# Reading a designed interface on a V4R domain, change by change

A single proline, sitting in a loop just ahead of a strand, gives this binding site its character: it is rigid and greasy, and several binder side chains gather around it. The target is a V4R domain-containing protein from Alcaligenaceae, and the sequence shown may be only one domain of it. The binder is a minibinder of 82 residues. Structures and binding outcomes here all come from computed predictions; nothing has been measured in an assay.

Target sequence: MGQTLREKLHWDTQSGQITDADRRYLMLRADVLMGIFRKLEPQAQAQALAAFGQAVRESGGKSAQSYFQSQHNDAPRFLQTMEAYSAELGWGKWAFNQNTPGQWELIVHNSPFAAGFGASEKPVCSAIAGMLSAVGTLIAQAPVSVEETACAAQGCKHCKFVLRTNKASDPP

Starting binder: NSYSGEGYSEEEREEILKALDDALKEIKAYGLSEDDEELILYKSSTIEAYKNGYSPEIVMNMIANFREVIDAKYEAKLKAAQ

Structure prediction before any mutation:
């Protein structure tokens, strides 16, 4: 197991910055962040949540790629790193599971996105879905699809995501 | 706006773009639909990885997997024509 994210972070109170190399972080209450989306009408809310997920996939993907490469492209070690780092960032407790080739399951306990948003008829953890999409693309080296099939905001005990890879072509 | 070519040598960029172009030419040469949803996903996912500066090894492997899908669809097309 490599260096923890907490050990990599530099908290510079002189300049007011939190960094890991060239990656800049900030601390924000989950309810403040997710409250942005709660202020929007349903269609705009869906669009904004999707954009949030896309931003995480793109920018978080750069960080995830760096971690994947530092683990010598070892998928089991990479997933362990992602589980550890998500907990250290306060993104909940992640647990990956693979029951079927080409399909992964992620269980997330204590998602700050669900907690910050509050009650919802639809899943709201697009940020986690975006990061999982980047993680999945790195492991599969192919496009993946990600769906949040259960969300704590819907009243579920935890959030659940299904990741499917297109690495194996379906028969015509 | 500052992600173009980041982390790639000129040689790496040329290799990646040539391999992607070759894959796209194969779609046309095989008479496959450019609107095929799976082919679009492979193309867009690969371009995104390139724009985000993913390592050359990863991007080249994504292109190789893309070409495997192209070949599989062509084989299926040939079988359907019998």

The proline is the target's Pro143. In the starting design, binder residues Leu41, Tyr42 and Ser45, all on helix 2, pack against it. Further along that helix, Glu48 forms a salt bridge with target Arg57 but also sits near the like-charged Glu58. Tyr54, in the loop after helix 2, covers target Gly61, Gln65 and Leu138. On helix 3, Ile58 packs on Phe68, Met62 on Thr137 and Gln141, and Asn61 and Asn65 hydrogen-bond to Gln141. Each variant below starts from the running best.

## 1. Leu41→Val and Tyr54→Glu

Owing to Leu41→Val and Tyr54→Glu, the predicted complex weakens greatly, so the starting design remains the running best. Leu41 packs on target Pro143, and Tyr54 on Gly61, Gln65 and Leu138. The variant's own pose is too uncertain to read. A likely reason is that Glu54 puts a charge where an aromatic ring covers a largely uncharged patch, though Val41 may contribute.

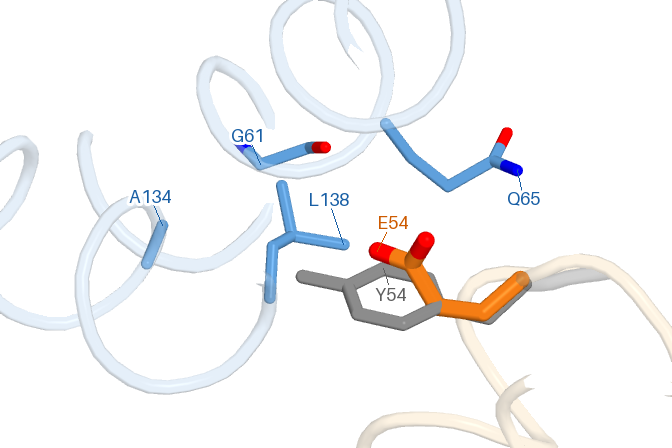
Tyr54→Glu laid onto the earlier design's pose, with the old side chain in gray, the new one in orange and target residues Gly61, Gln65, Ala134 and Leu138 in blue. Each close-up shows one of several predicted models, with close polar atoms joined by dashes; the discussion ignores those that don't recur across predictions.

## 2. Tyr3→His, Tyr42→Ala and Val69→His

Entry note: the Tyr3→His, Tyr42→Ala, Val69→His variant of this binder is predicted to bind the target far less tightly than the running best, which stays in place. Ala42 keeps its packing on Pro143 but loses Ala142, perhaps because it is so much smaller than Tyr. His69 gains packing on Ala168, and residue 3 has no steady contact either way. Glu48 and Asn52 also gain contacts with Glu58, so the contacts alone don't account for so large a drop.

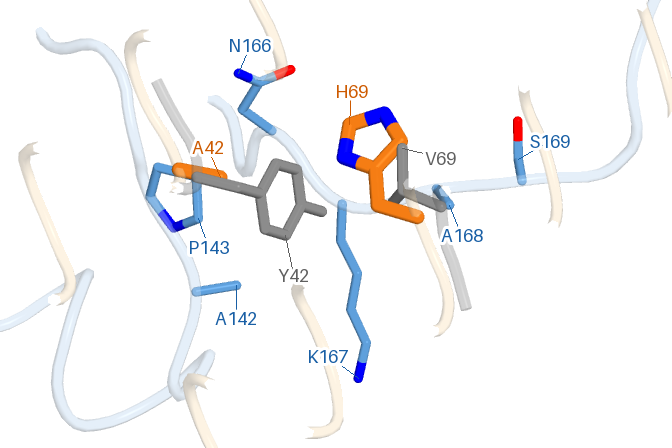
Tyr42→Ala and Val69→His beside target residues Ala142, Pro143, Asn166, Lys167, Ala168 and Ser169.

## 3. Glu48→Tyr and Tyr54→Trp

Summary for Glu48→Tyr and Tyr54→Trp: a predicted improvement, and both changes are carried forward. Tyr48 gives up the salt bridge with target Arg57, but hydrogen-bonds to that residue's backbone and packs on Arg57 and Glu58. Trp54 packs on Gln65, Thr137 and Leu138, while Met62 loses its packing on Thr137. The new aromatic contacts probably more than offset the lost salt bridge, but the two changes can't be told apart here.

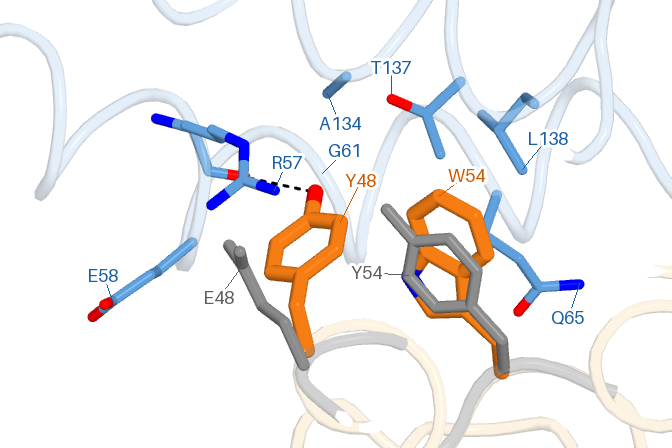
Tyr54→Trp and Glu48→Tyr beside target residues Arg57, Glu58, Gly61, Gln65, Ala134, Thr137 and Leu138.

## 4. Glu38→Arg and Val69→Met

Summary line: Glu38→Arg with Val69→Met and predicted binding to the target. Direction: upward, and both changes join the running best. Glu38 makes only a glancing contact with target Asn166; Arg38 hydrogen-bonds to the backbone of Asp170 and Pro171 and packs on Pro172. Val69 has no steady contact, whereas Met69 packs on Lys167 and Ala168, probably because it is longer. Tyr42 and Trp54 also gain hydrogen bonds, to the backbones of Asn166 and Gly61.

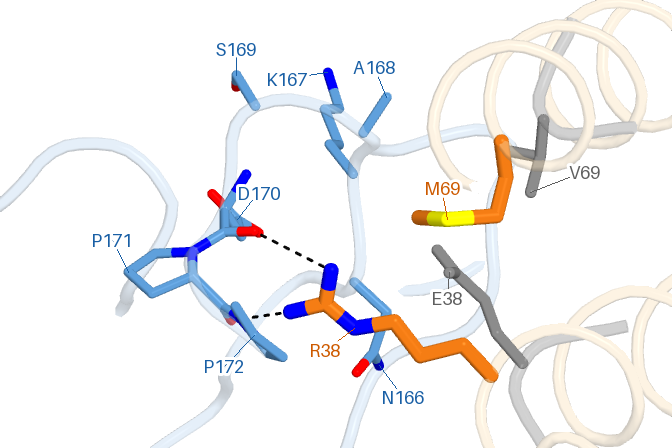
Glu38→Arg and Val69→Met beside target residues Asn166, Lys167, Ala168, Ser169, Asp170, Pro171 and Pro172.

## 5. Glu14→Ala, Tyr48→Gln and Trp54→Tyr

The Glu14→Ala, Tyr48→Gln, Trp54→Tyr variant of this binder is predicted to be a weaker binder than the running best, which is kept. Gln48 loses the hydrogen bond to the backbone of target Arg57 and packs only on Glu58. Tyr54 regains Gly61 as a packing partner but loses Thr137 and the hydrogen bond to the Gly61 backbone. Residue 14 touches nothing steadily. Gln48 may suffer from having neither an aromatic ring nor a charge to offer Arg57.

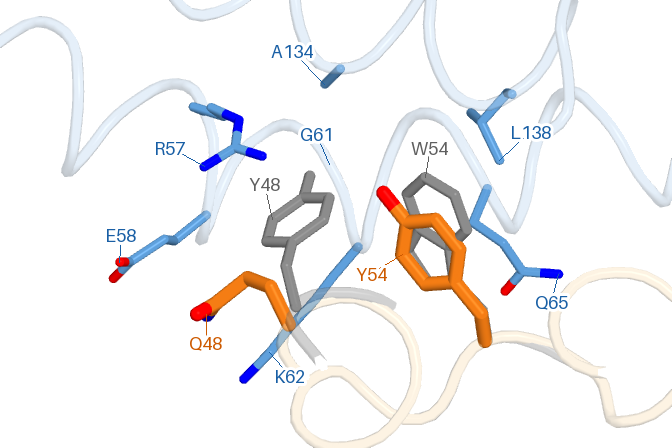
Trp54→Tyr and Tyr48→Gln beside target residues Arg57, Glu58, Gly61, Lys62, Gln65, Ala134 and Leu138.

## 6. Arg38→Phe, Ser45→Asn and Glu68→Ser

Owing to Arg38→Phe, Ser45→Asn and Glu68→Ser, the complex weakens greatly by prediction, and none of the three is kept. Phe38 still packs on target Pro172, but the hydrogen bonds to the backbone of Asp170 and Pro171 disappear, as expected for a side chain with no polar group. Asn45 stays against Pro143, and residue 68 only grazes Ala168 before and after. Tyr42, Trp54 and Met69 each lose a contact as well, so the blame can't be assigned to one change.

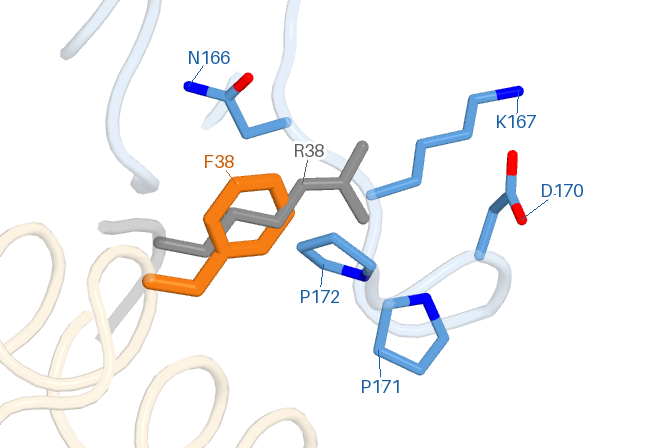
Arg38→Phe beside target residues Asn166, Lys167, Asp170, Pro171 and Pro172.

## 7. Leu41→Met, Tyr42→His and Ser55→Asn

Entry note: the Leu41→Met, Tyr42→His, Ser55→Asn variant of this binder is predicted to bind the target more tightly than the running best, and it takes that place. Met41 keeps Pro143 and adds Asn166. His42 packs on Pro143 alone but keeps its hydrogen bond to the Asn166 backbone. Ser55 barely meets the target; Asn55 makes a backbone hydrogen bond to Gln65, and its side chain hydrogen-bonds to and packs on Gln69. An amide side chain plausibly suits this glutamine-rich spot, but the three changes arrive together.

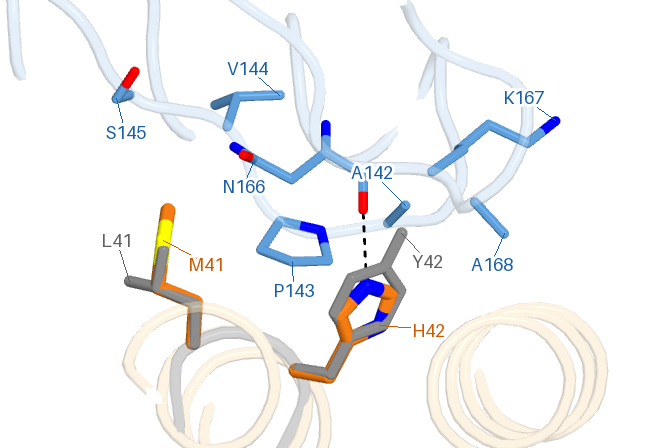
Tyr42→His and Leu41→Met beside target residues Ala142, Pro143, Val144, Ser145, Asn166, Lys167 and Ala168.

## 8. Tyr48→Trp and Asn55→Tyr

Summary for Tyr48→Trp and Asn55→Tyr: a large predicted setback, with the running best unchanged. At stake are Tyr48's hydrogen bond to the backbone of target Arg57, its packing on Arg57 and Glu58, and Asn55's contacts with Gln65 and Gln69. The model settles on no reliable placement for the variant, so its new contacts are unknown. Tyr55 lacks the amide that Asn55 offers Gln69, which may be part of the cause.

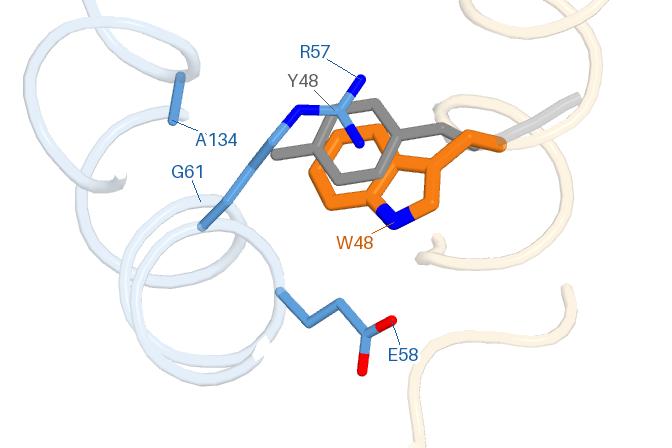
Tyr48→Trp laid onto the earlier design's pose, beside target residues Arg57, Glu58, Gly61 and Ala134.

## 9. Ser4→Asp, Met41→Gln and Met69→Ile

Summary line: Ser4→Asp, Met41→Gln and Met69→Ile and predicted binding to the target. Direction: downward, so the running best stands. Gln41 still packs on Pro143 and swaps its packing on Asn166 for a hydrogen bond. Ile69 keeps both Lys167 and Ala168, and residue 4 has no steady contact. Arg38, His42 and Asn52 even gain contacts. The contact picture doesn't explain the loss; a polar Gln may simply be less at home against proline than Met.

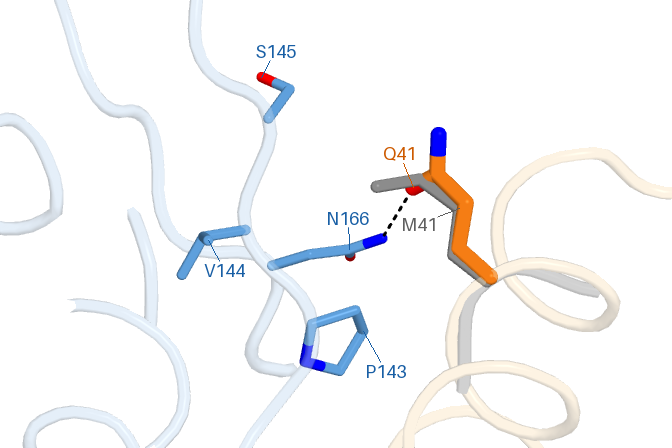
Met41→Gln beside target residues Pro143, Val144, Ser145 and Asn166.

## 10. Ser4→Asn and His42→Arg

The Ser4→Asn, His42→Arg variant of this binder is predicted to be a far weaker binder than the running best, which carries on unchanged. His42 packs on target Pro143 and hydrogen-bonds to the Asn166 backbone, while Ser4 has no steady contact to lose. The variant's pose can't be trusted, so where Arg42 goes is unknown. Its greater length and positive charge may fit poorly in a spot that holds His or Tyr.

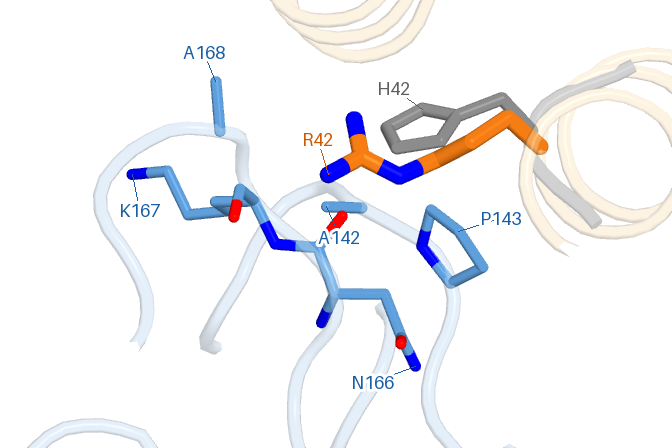
His42→Arg laid onto the earlier design's pose, beside target residues Ala142, Pro143, Asn166, Lys167 and Ala168.

## 11. Arg38→Gln, Asn61→Gln and Ala72→Val

Owing to Arg38→Gln, Asn61→Gln and Ala72→Val, the predicted complex weakens greatly, and the running best is retained. Asn61 hydrogen-bonds to target Gln141. By this stage Arg38 only skims Asn166, Pro171 and Pro172, and Ala72 only skims Ala168. No dependable pose emerges for the variant. Gln61 carries the same amide as Asn on a longer chain, which may misplace it, but the other two changes can't be excluded.

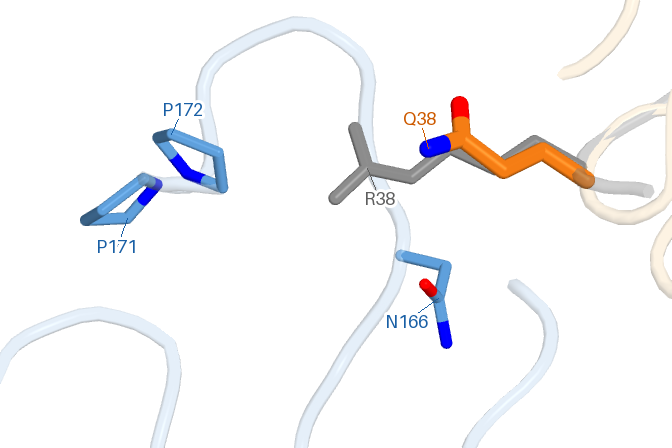
Arg38→Gln laid onto the earlier design's pose, beside target residues Asn166, Pro171 and Pro172.

## 12. Arg38→His and Met69→Leu

Entry note: the Arg38→His, Met69→Leu variant of this binder is predicted to bind the target far less tightly than the running best, so neither change is kept. His38 grazes only Asn166, losing the light touches on Pro171 and Pro172. Leu69 holds on to Ala168 but not Lys167, perhaps because it is shorter than Met. These are modest losses, and they don't fully explain so large a drop.

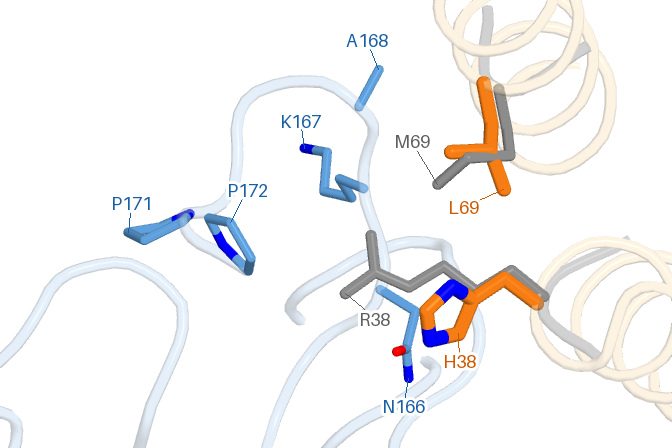
Met69→Leu and Arg38→His beside target residues Asn166, Lys167, Ala168, Pro171 and Pro172.

## 13. Ser45→Ala and Glu68→Met

Summary for Ser45→Ala and Glu68→Met: a large predicted setback, leaving the running best as it is. Ser45 packs on target Pro143, and Glu68 only brushes Ala168. The variant yields no pose firm enough to interpret. Ala differs from Ser only by a lost hydroxyl, so the contacts offer no clear reason for the size of the effect, nor do they show which change causes it.

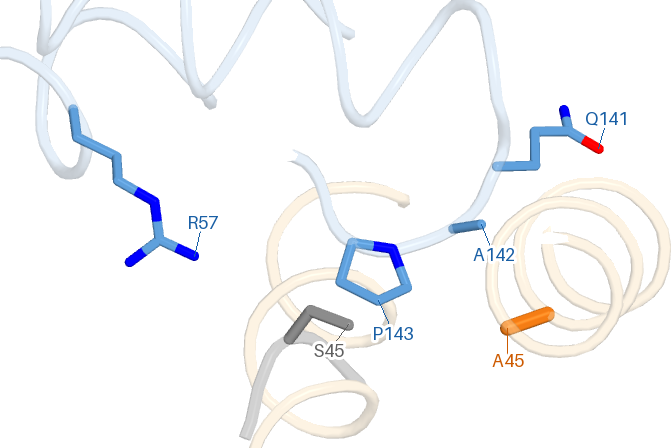
Ser45→Ala laid onto the earlier design's pose, beside target residues Arg57, Gln141, Ala142 and Pro143.

## 14. Tyr48→Glu and Trp54→Tyr

Summary line: Tyr48→Glu with Trp54→Tyr and predicted binding to the target. Direction: none, and the running best keeps Tyr48 and Trp54. Glu48 restores the salt bridge with Arg57, along with the like charge near Glu58. Tyr54 packs on Gly61, Gln65 and Leu138 but loses Thr137. Asn52 gains contacts with Glu58 and Lys62, while Asn55 loses its hydrogen bond to Gln69 and Ile58 its packing on Gln141. Gains and losses seem to balance.

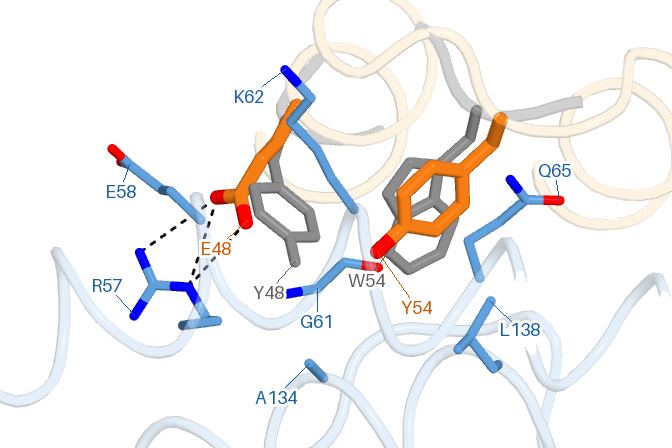
Trp54→Tyr and Tyr48→Glu beside target residues Arg57, Glu58, Gly61, Lys62, Gln65, Ala134 and Leu138.

## 15. Trp54→Tyr and Asn55→Pro

The Trp54→Tyr, Asn55→Pro variant of this binder is predicted to be a weaker binder than the running best, which remains. Tyr54 gains a backbone hydrogen bond to Gln65 and packs on Gln65 and Leu138, but loses Gly61 and Thr137. Pro55 still packs on Gln69, yet both of Asn55's hydrogen bonds are gone. The proline side chain has no polar group to replace the amide, a likely part of the cost. Small gains at Asn52 and Asn65 don't make up for it.

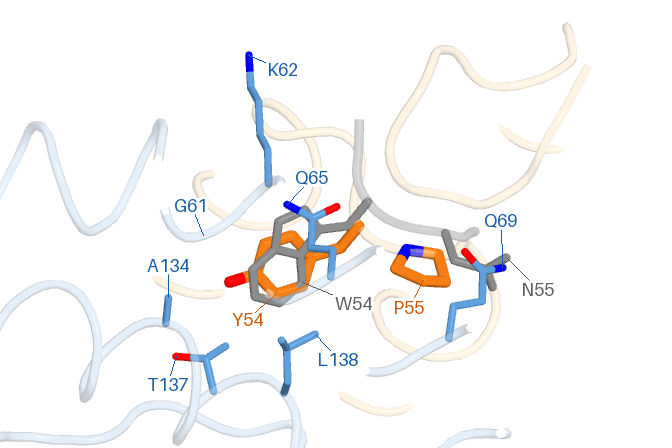
Trp54→Tyr and Asn55→Pro beside target residues Gly61, Lys62, Gln65, Gln69, Ala134, Thr137 and Leu138.

## 16. Glu6→Lys and Met62→Arg

Owing to Glu6→Lys and Met62→Arg, the complex weakens greatly by prediction, and the running best is untouched. Met62 packs on target Thr137 and Gln141 from helix 3, whereas Glu6 has no steady contact. The variant's pose is too unsure to show new contacts. Arg62 probably brings a charge to a place better served by a greasy side chain.

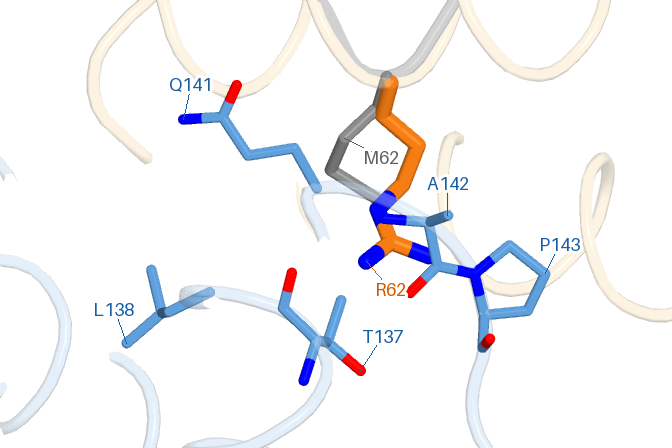
Met62→Arg laid onto the earlier design's pose, beside target residues Thr137, Leu138, Gln141, Ala142 and Pro143.

## 17. Ser2→Lys, Arg38→Ala and Ser45→Ala

Entry note: the Ser2→Lys, Arg38→Ala, Ser45→Ala variant of this binder is predicted to bind the target far less tightly than the running best, and all three changes are dropped. Ser45 packs on Pro143, Arg38 makes only light contact with Asn166, Pro171 and Pro172, and Ser2 has no steady contact. With no trustworthy pose for the variant and so little contact at stake, the size of the drop goes unexplained.

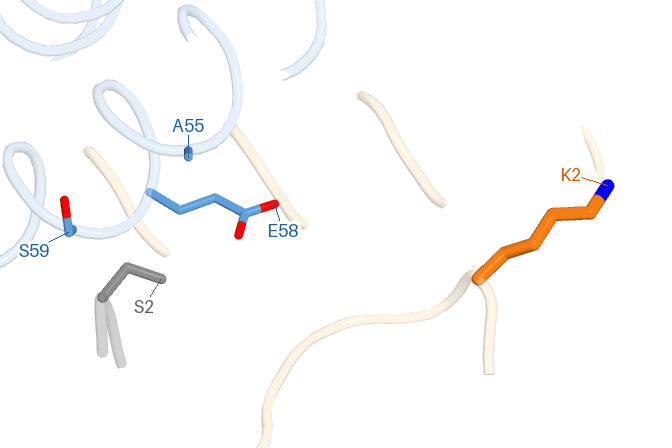
Ser2→Lys laid onto the earlier design's pose, beside target residues Ala55, Glu58 and Ser59.

## 18. Ser4→Arg and Met62→Ser

Summary for Ser4→Arg and Met62→Ser: a large predicted setback, and neither change is kept. Met62 again stands to lose its packing on target Thr137 and Gln141, while Ser4 has no steady contact. The variant's pose is unreliable. Ser is small and polar, so it probably can't fill the space that Met covers.

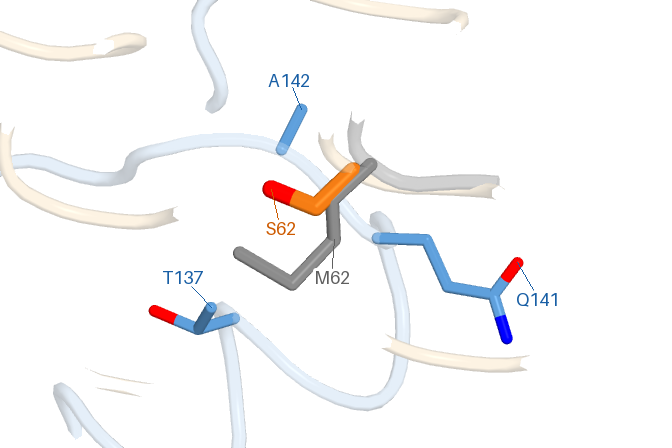
Met62→Ser laid onto the earlier design's pose, beside target residues Thr137, Gln141 and Ala142.

## The best design, and what this target wants

The overall best is the variant from section 7. It carries Arg38, Met41, His42, Tyr48, Trp54, Asn55 and Met69, and is predicted to bind far better than the starting design.

Final binder: NSYSGEGYSEEEREEILKALDDALKEIKAYGLSEDDERLIMHKSSTIYAYKNGWNPEIVMNMIANFREMIDAKYEAKLKAAQ

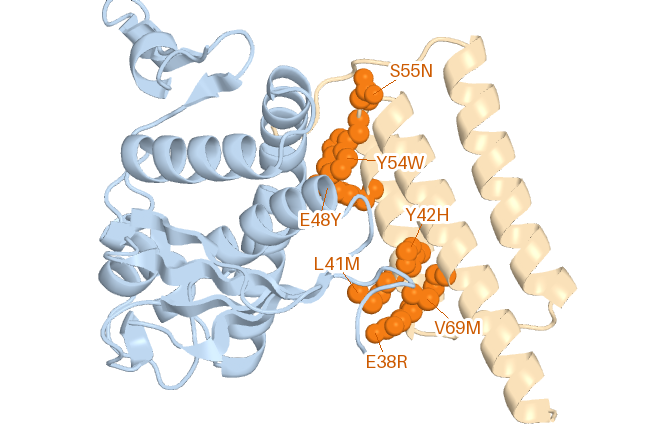
The whole final complex, with the target in pale blue, the binder in pale orange and the side chains that differ from the start as orange spheres.

The predictions favor a greasy, medium-sized side chain at position 41, facing Pro143: Leu and Met serve, while variants with Val or Gln fall behind. Position 42 accepts Tyr or His, which can pack on Pro143 and hydrogen-bond to the Asn166 backbone; Ala and Arg appear only in much weaker variants. Ser45 is best left alone, though the contacts don't say why.

Facing Arg57 and Glu58, position 48 works with Tyr or, about equally in one pairing, Glu. Gln and Trp there come with losses. Position 54 wants an aromatic ring, Trp or Tyr, over Gly61, Gln65 and Leu138, and a charge looks risky. Next to it, Asn55 suits Gln65 and Gln69 better than Tyr or Pro seems to.

On helix 3, Met62 has the clearest case: both Arg and Ser bring large predicted losses, each time beside a change at a position with no steady contact. Asn61 is worth keeping for Gln141, and the untested Ile58 and Asn65 also hold steady contacts. Met69 reaches Lys167 and Ala168, and variants with Ile or Leu there do worse. Arg38 is a puzzle: every replacement comes with a large loss, yet its final contacts are slight.

Most of these changes arrive in company, so the lessons are leanings, not proofs. The predictions favor greasy or aromatic side chains around Pro143 and Leu138, amides facing the target's glutamines, and caution about placing new charges in the middle of the interface.